# Editing a minibinder against a DCL family protein

The target was a DCL family protein from Hyphomicrobiales: MARRQDIVIGSEVFTTQAEARARFRSILYKYRLGETIDAADAQFMTLALQRHPEAATKIGSGIQSFQVRAADFGTRCFWVNRVDGTSEKFSFNACYKPASNK

We began with this 65-residue minibinder: HSLATRMLIEKLENRISNTKRAVAFAKRKLAYGSSETPSDLRNDISQLQDDIAVFKAELAEARAQ

The predicted pose of the binder on its target:
């Protein structure tokens, strides 16, 4: 039985939310603004996005790539680029936090 | 502090300030409505608040150098 503390994304297991957050942040701050996320990180992001409560909406027509973009006030945000040419931002916190979070 | 350390401190101070502004803006969108769903806005706010905590810890570490 998966414990609330264990977060599994693909083959990666995080024993705390802080560990998972650090993994996402390592990707978010690895790239220049506007840069497309590389294939290895994109594999992780693909599996992670499927955990998002709004995964169907965020994925839409299908994932083509991921990108790091500037957000409000110069903050950073992940974007999914879809196969139909549309794009949408998403919060990576939603990818590892439980939906019934305490 | 070295020049590199001073530049890191300034970068972190700016990131904290801008992230706080982003939190305030997201909270206004949640309060007054926007095209973003309340769930997306709450997730954004939570993520930004976590970022502030991490940046503050990094800033404290940089200042200790």

Every structure and effect described here came from computational prediction, and none was measured.

## F25→D

F25→D likely made the binder much looser than its parent, the best design so far, which here was the starting sequence. In the binder's first helix, the phenylalanine had rested against the target's D72 and F73. Aspartate still reached F73, but it put a negative charge beside D72. Losing the ring and adding repulsion probably both hurt, and the edit was dropped.

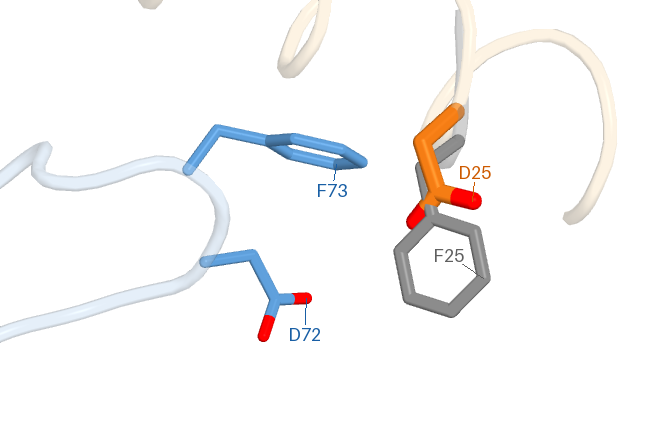
F25→D beside target D72 and F73, with the old side chain in gray, the new one in orange and target residues in blue. Only one of the repeated predictions is pictured each time, with dashes for its possible hydrogen bonds; the text counts only contacts that most of the models share.

## D50→K

Relative to the parent, D50→K weakened the predicted association with the target. From the second helix, D50 had formed salt bridges with target R21 and K97 and a hydrogen bond with target N93. Lysine lost these and lay against R21, positive beside positive. Other links went too, including the salt bridge from binder D44 to target K89. Reversing the charge seemed to unsettle the neighbourhood, so D50 stayed.

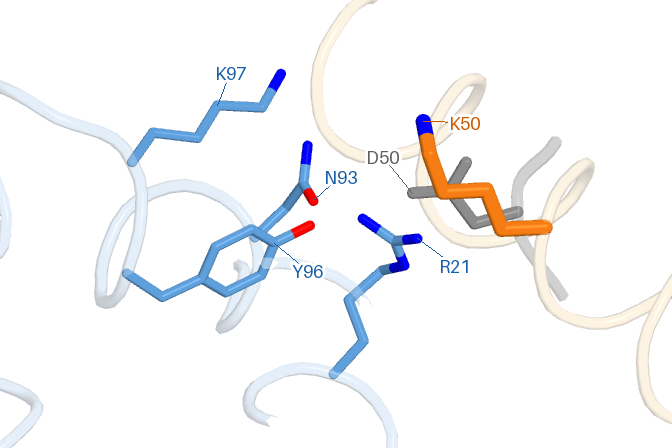
D50→K with target R21, N93, Y96 and K97.

## S39→Q

S39→Q probably left the binder holding the target more tightly, according to the prediction. Serine at this second-helix position had no lasting contact with the target, and the longer glutamine only grazed S100 and N101, near the target's C-terminus. Such faint contacts did not really explain the gain. This variant became the parent.

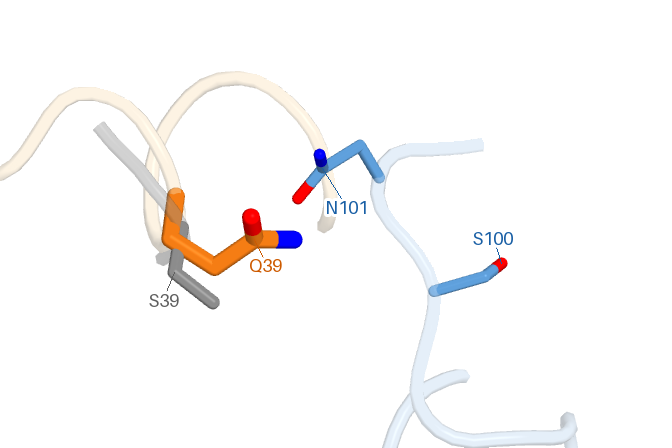
S39→Q near target S100 and N101.

## D40→T

Where D40→T was made, the computed affinity slipped. This second-helix aspartate had formed a salt bridge with target K58, while sitting near the target's acidic E54 and E88. Threonine removed that repulsion and hydrogen-bonded to E54, as binder T37 now did too, and binder N43 settled against target A94. Apparently, these gains did not repay the lost salt bridge. The parent kept D40.

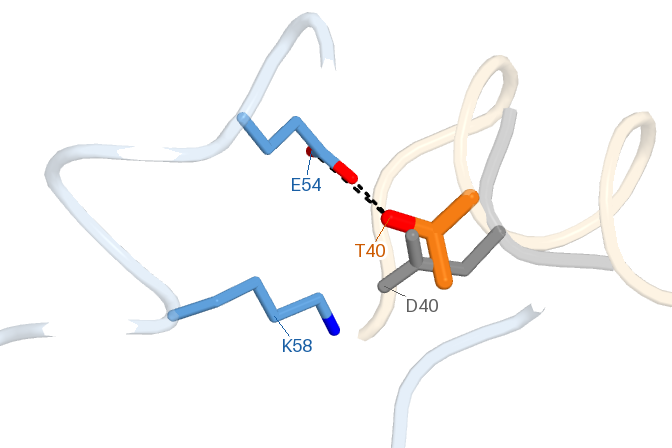
D40→T with target E54 and K58.

## F25→S

For the F25→S variant, modelled binding showed a loss relative to the parent. Where the ring had leaned on target D72 and F73, the small serine scarcely reached them. The loss was less severe than with aspartate, which suggested that removing the ring carried one cost and placing an acid beside D72 another. F25 stayed.

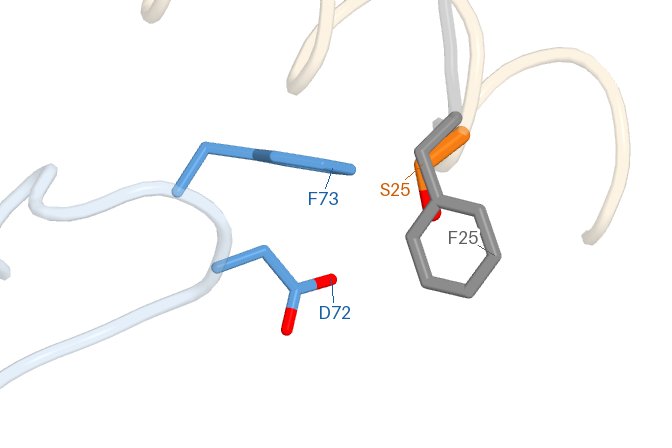
F25→S beside target D72 and F73.

## A22→L

With A22→L set against the parent, the predicted advantage in binding went to the parent by a wide margin. This first-helix alanine had sat just within reach of target D72, F73 and T75. With leucine, the binder could not be placed reliably on the target, so we had no new contacts to read. Perhaps there was too little room for a larger side chain. The edit was discarded.

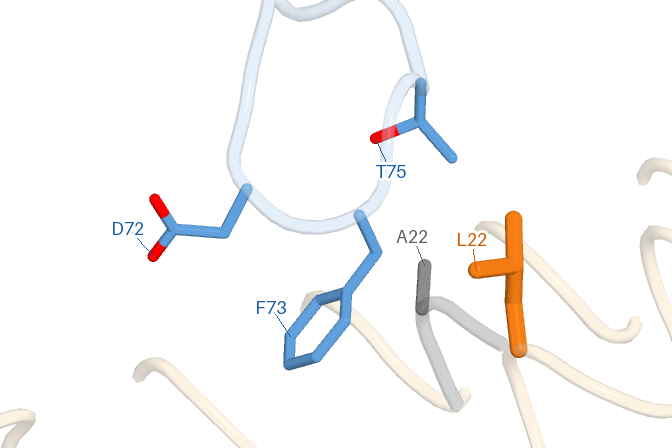
A22→L with target D72, F73 and T75.

## N43→L

N43→L was predicted to make a looser binder than the parent. The asparagine, in the second helix, had only brushed target S91, N93 and A94, while leucine made closer contact with A94. Around target S91, binder D44 lost its hydrogen bond, and binder Q47 exchanged packing for a hydrogen bond. A hydrophobic group may have disturbed this polar network, and N43 was retained.

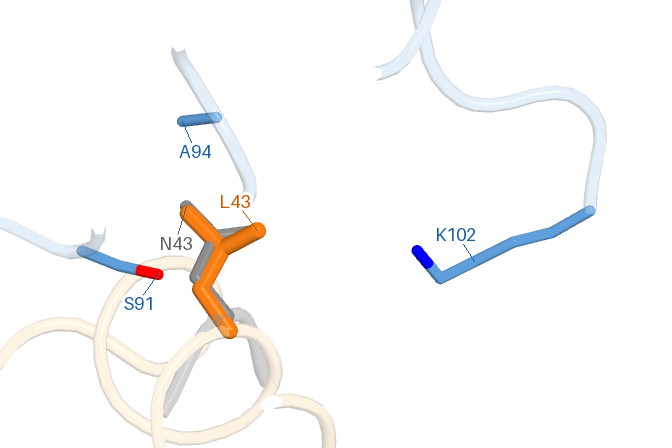
N43→L with target S91, A94 and K102.

## D50→E

Compared with the parent, D50→E weakened the modelled association. Glutamate kept the salt bridges to target R21 and K97 and the hydrogen bond to N93, and it added a hydrogen bond to target Y96. The contacts therefore did not account for the loss, although the shorter acid may simply have fitted better. D50 remained.

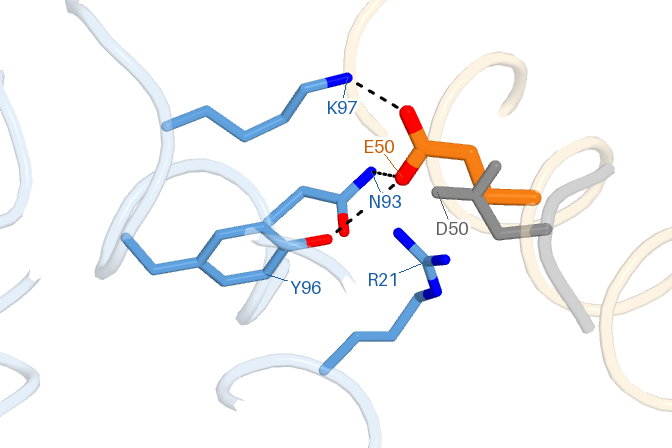
D50→E among target R21, N93, Y96 and K97.

## F25→Y

F25→Y was expected to leave the binder holding on about as tightly as before. Tyrosine lay against target D72 and F73, just as phenylalanine had. Taken with serine and aspartate, this suggested that the aromatic ring mattered and the extra hydroxyl added little. The parent was unchanged.

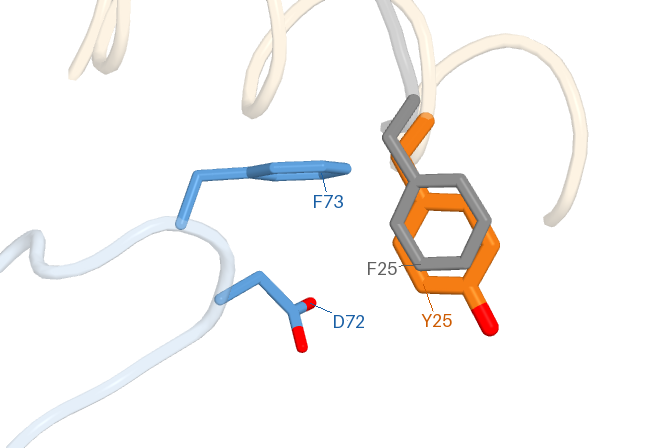
F25→Y beside target D72 and F73.

## S46→D

With S46→D, the predicted affinity climbed. Serine, in the second helix, had hydrogen-bonded to target N93 and K97. Aspartate kept the bond to N93 and formed a salt bridge with K97, which sat in a target loop. Giving that lysine an oppositely charged partner plausibly explained the gain. The edit was carried forward alongside S39→Q.

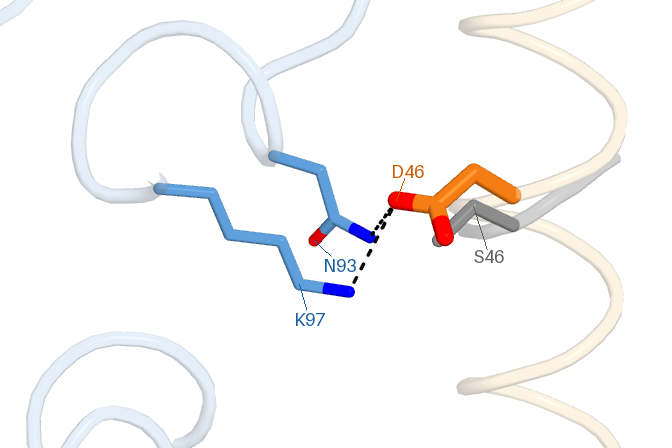
S46→D with target N93 and K97.

## D51→E

When we turned to the D51→E variant, computed binding showed a gain over the parent. This second-helix aspartate already had a salt bridge with target R25. Glutamate, longer by a methylene group, kept that bridge, nestled against R25 and reached target Y29 with a hydrogen bond. The added reach seemed to pay off, even though binder K29 now sat near the like-charged target K89. This variant became the parent.

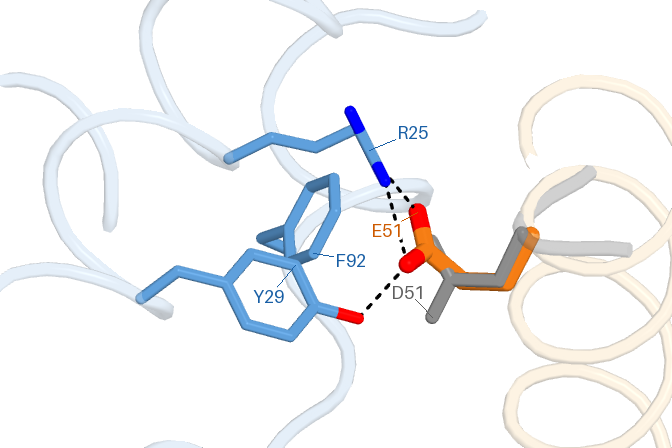
D51→E with target R25, Y29 and F92.

## N18→L

N18→L against the parent was roughly a tie in predicted binding. In the first helix, asparagine and leucine both rested on target F73, and in the variant binder A22 also met that ring more closely. Although leucine generally suits an aromatic neighbour, it brought no clear benefit here, and N18 stayed.

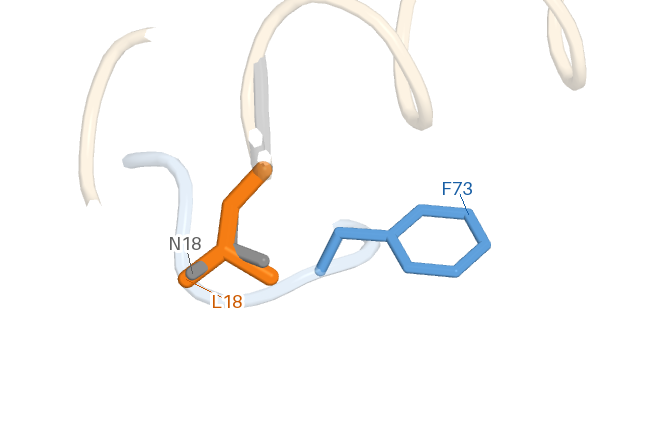
N18→L beside target F73.

## D50→E alongside D46 and E51

On this newer parent, D50→E again made for a looser binder in the prediction. The salt bridges to target R21 and K97 survived, but the hydrogen bond moved from target N93 to Y96, while the backbone of binder N43 picked up N93. Because glutamate had also fallen short when it kept the N93 bond, side-chain length seemed the likelier common cause. The parent kept D50.

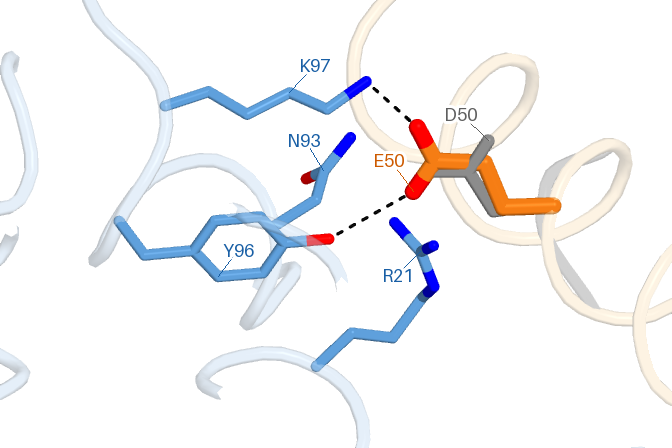
D50→E with target R21, N93, Y96 and K97.

## F25→Y alongside D46 and E51

Relative to the current parent, F25→Y did not appreciably alter the computed association. Either ring lay against target D72 and F73. Binder K29 was no longer close to target K89, but easing that repulsion made no evident difference. Phenylalanine was retained.

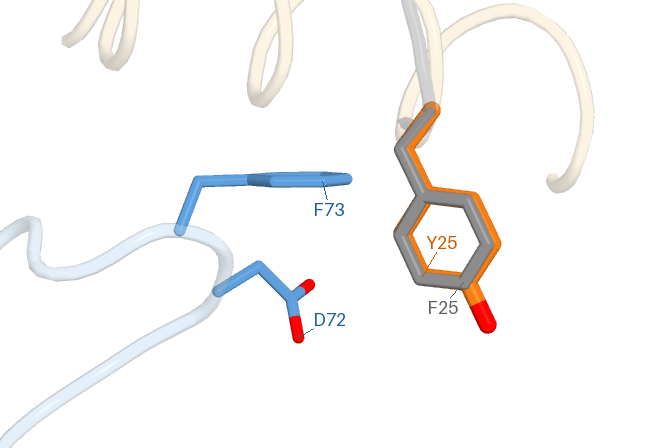
F25→Y with target D72 and F73.

## A22→Q

A22→Q was predicted to leave the binder holding the target far less tightly. Alanine had only skimmed target D72, F73 and T75, yet with glutamine no trustworthy arrangement of the complex emerged. A polar replacement had now fared like a hydrophobic one, pointing to size as the probable problem. A22 stayed.

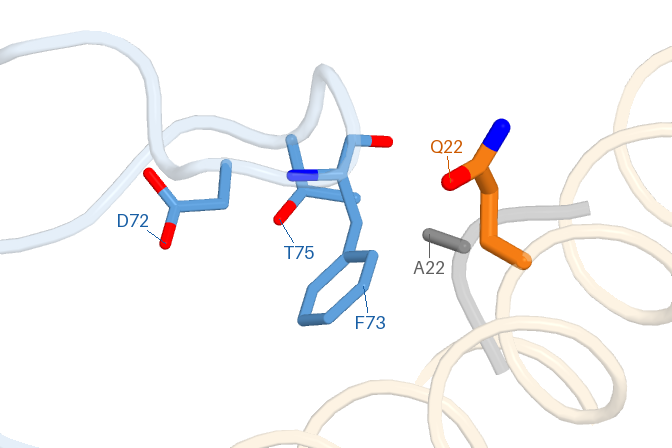
A22→Q near target D72, F73 and T75.

## V54→D

Where V54→D was made, the modelled affinity was essentially preserved. This second-helix valine had rested against target R25. Aspartate kept that contact and added salt bridges to the target's R21 and R25. The new bridges did not translate into a gain, possibly because stripping water from another charge offset them. The edit was not carried forward.

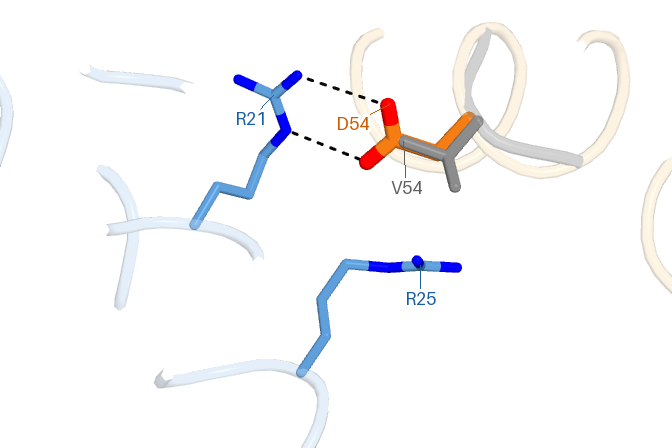
V54→D with target R21 and R25.

## L48→I

For the L48→I variant, the predicted result was a loss of binding relative to the parent. Leucine had reached from the second helix to T75, on a target strand. Isoleucine, which branches closer to the backbone, made no lasting target contact. Binder A22 gained contact with target F73, but that apparently could not replace the fit against T75. L48 was kept.

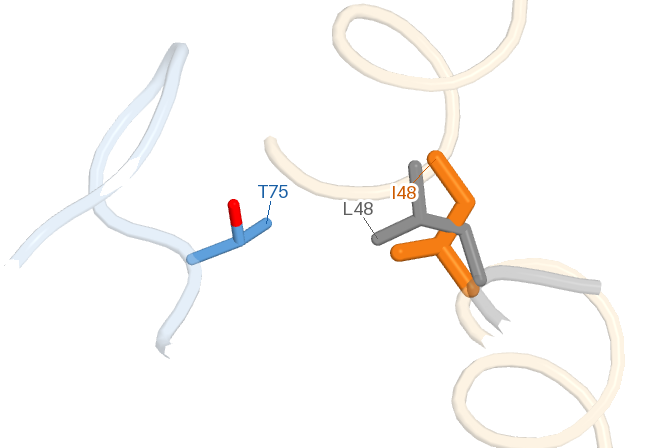
L48→I beside target T75.

## N18→M

Between N18→M and the parent, computed binding came out about even. Methionine lay against target F73, as asparagine and leucine had, so this position appeared to accept polar and hydrophobic side chains alike. The parent stood.

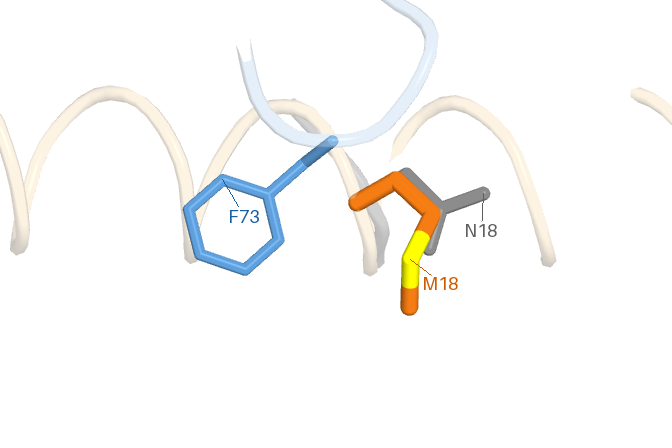
N18→M beside target F73.

## S39→Q, S46→D and D51→E together

The best design carried these three edits, all in the second helix, and was predicted to bind far better than the starting design, with a confidently modelled interface.

Its sequence was: HSLATRMLIEKLENRISNTKRAVAFAKRKLAYGSSETPQDLRNDIDQLQDEIAVFKAELAEARAQ

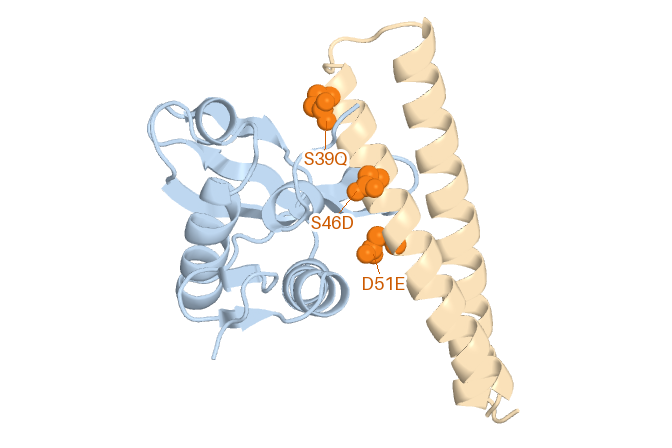
The whole final complex, with the target in pale blue, the binder in pale orange and the side chains that differ from the start as orange spheres.

So what did this target want from a binder? Along the second helix, the predictions favored acids facing the target's basic residues: binder D40 with K58, D46 with K97, D50 with R21 and K97, and E51 with R25. Length mattered as well, with aspartate preferred at binder position 50 and glutamate at 51. They also favored leucine at 48 against target T75, asparagine over leucine at 43 and, for unclear reasons, glutamine at 39. Binder D44 paired with target K89, and binder Q47 bonded to the backbone of target F92 and N93, though neither position was edited.

On the binder's first helix, the predictions favored an aromatic ring at 25, against target D72 and F73, and a small alanine at 22. Binder positions 18 and 54 tolerated the replacements tried. The edits to avoid were those that removed the acid at 40, put a positive charge at 50, took the ring from 25, especially in exchange for an acid, or added bulk at 22.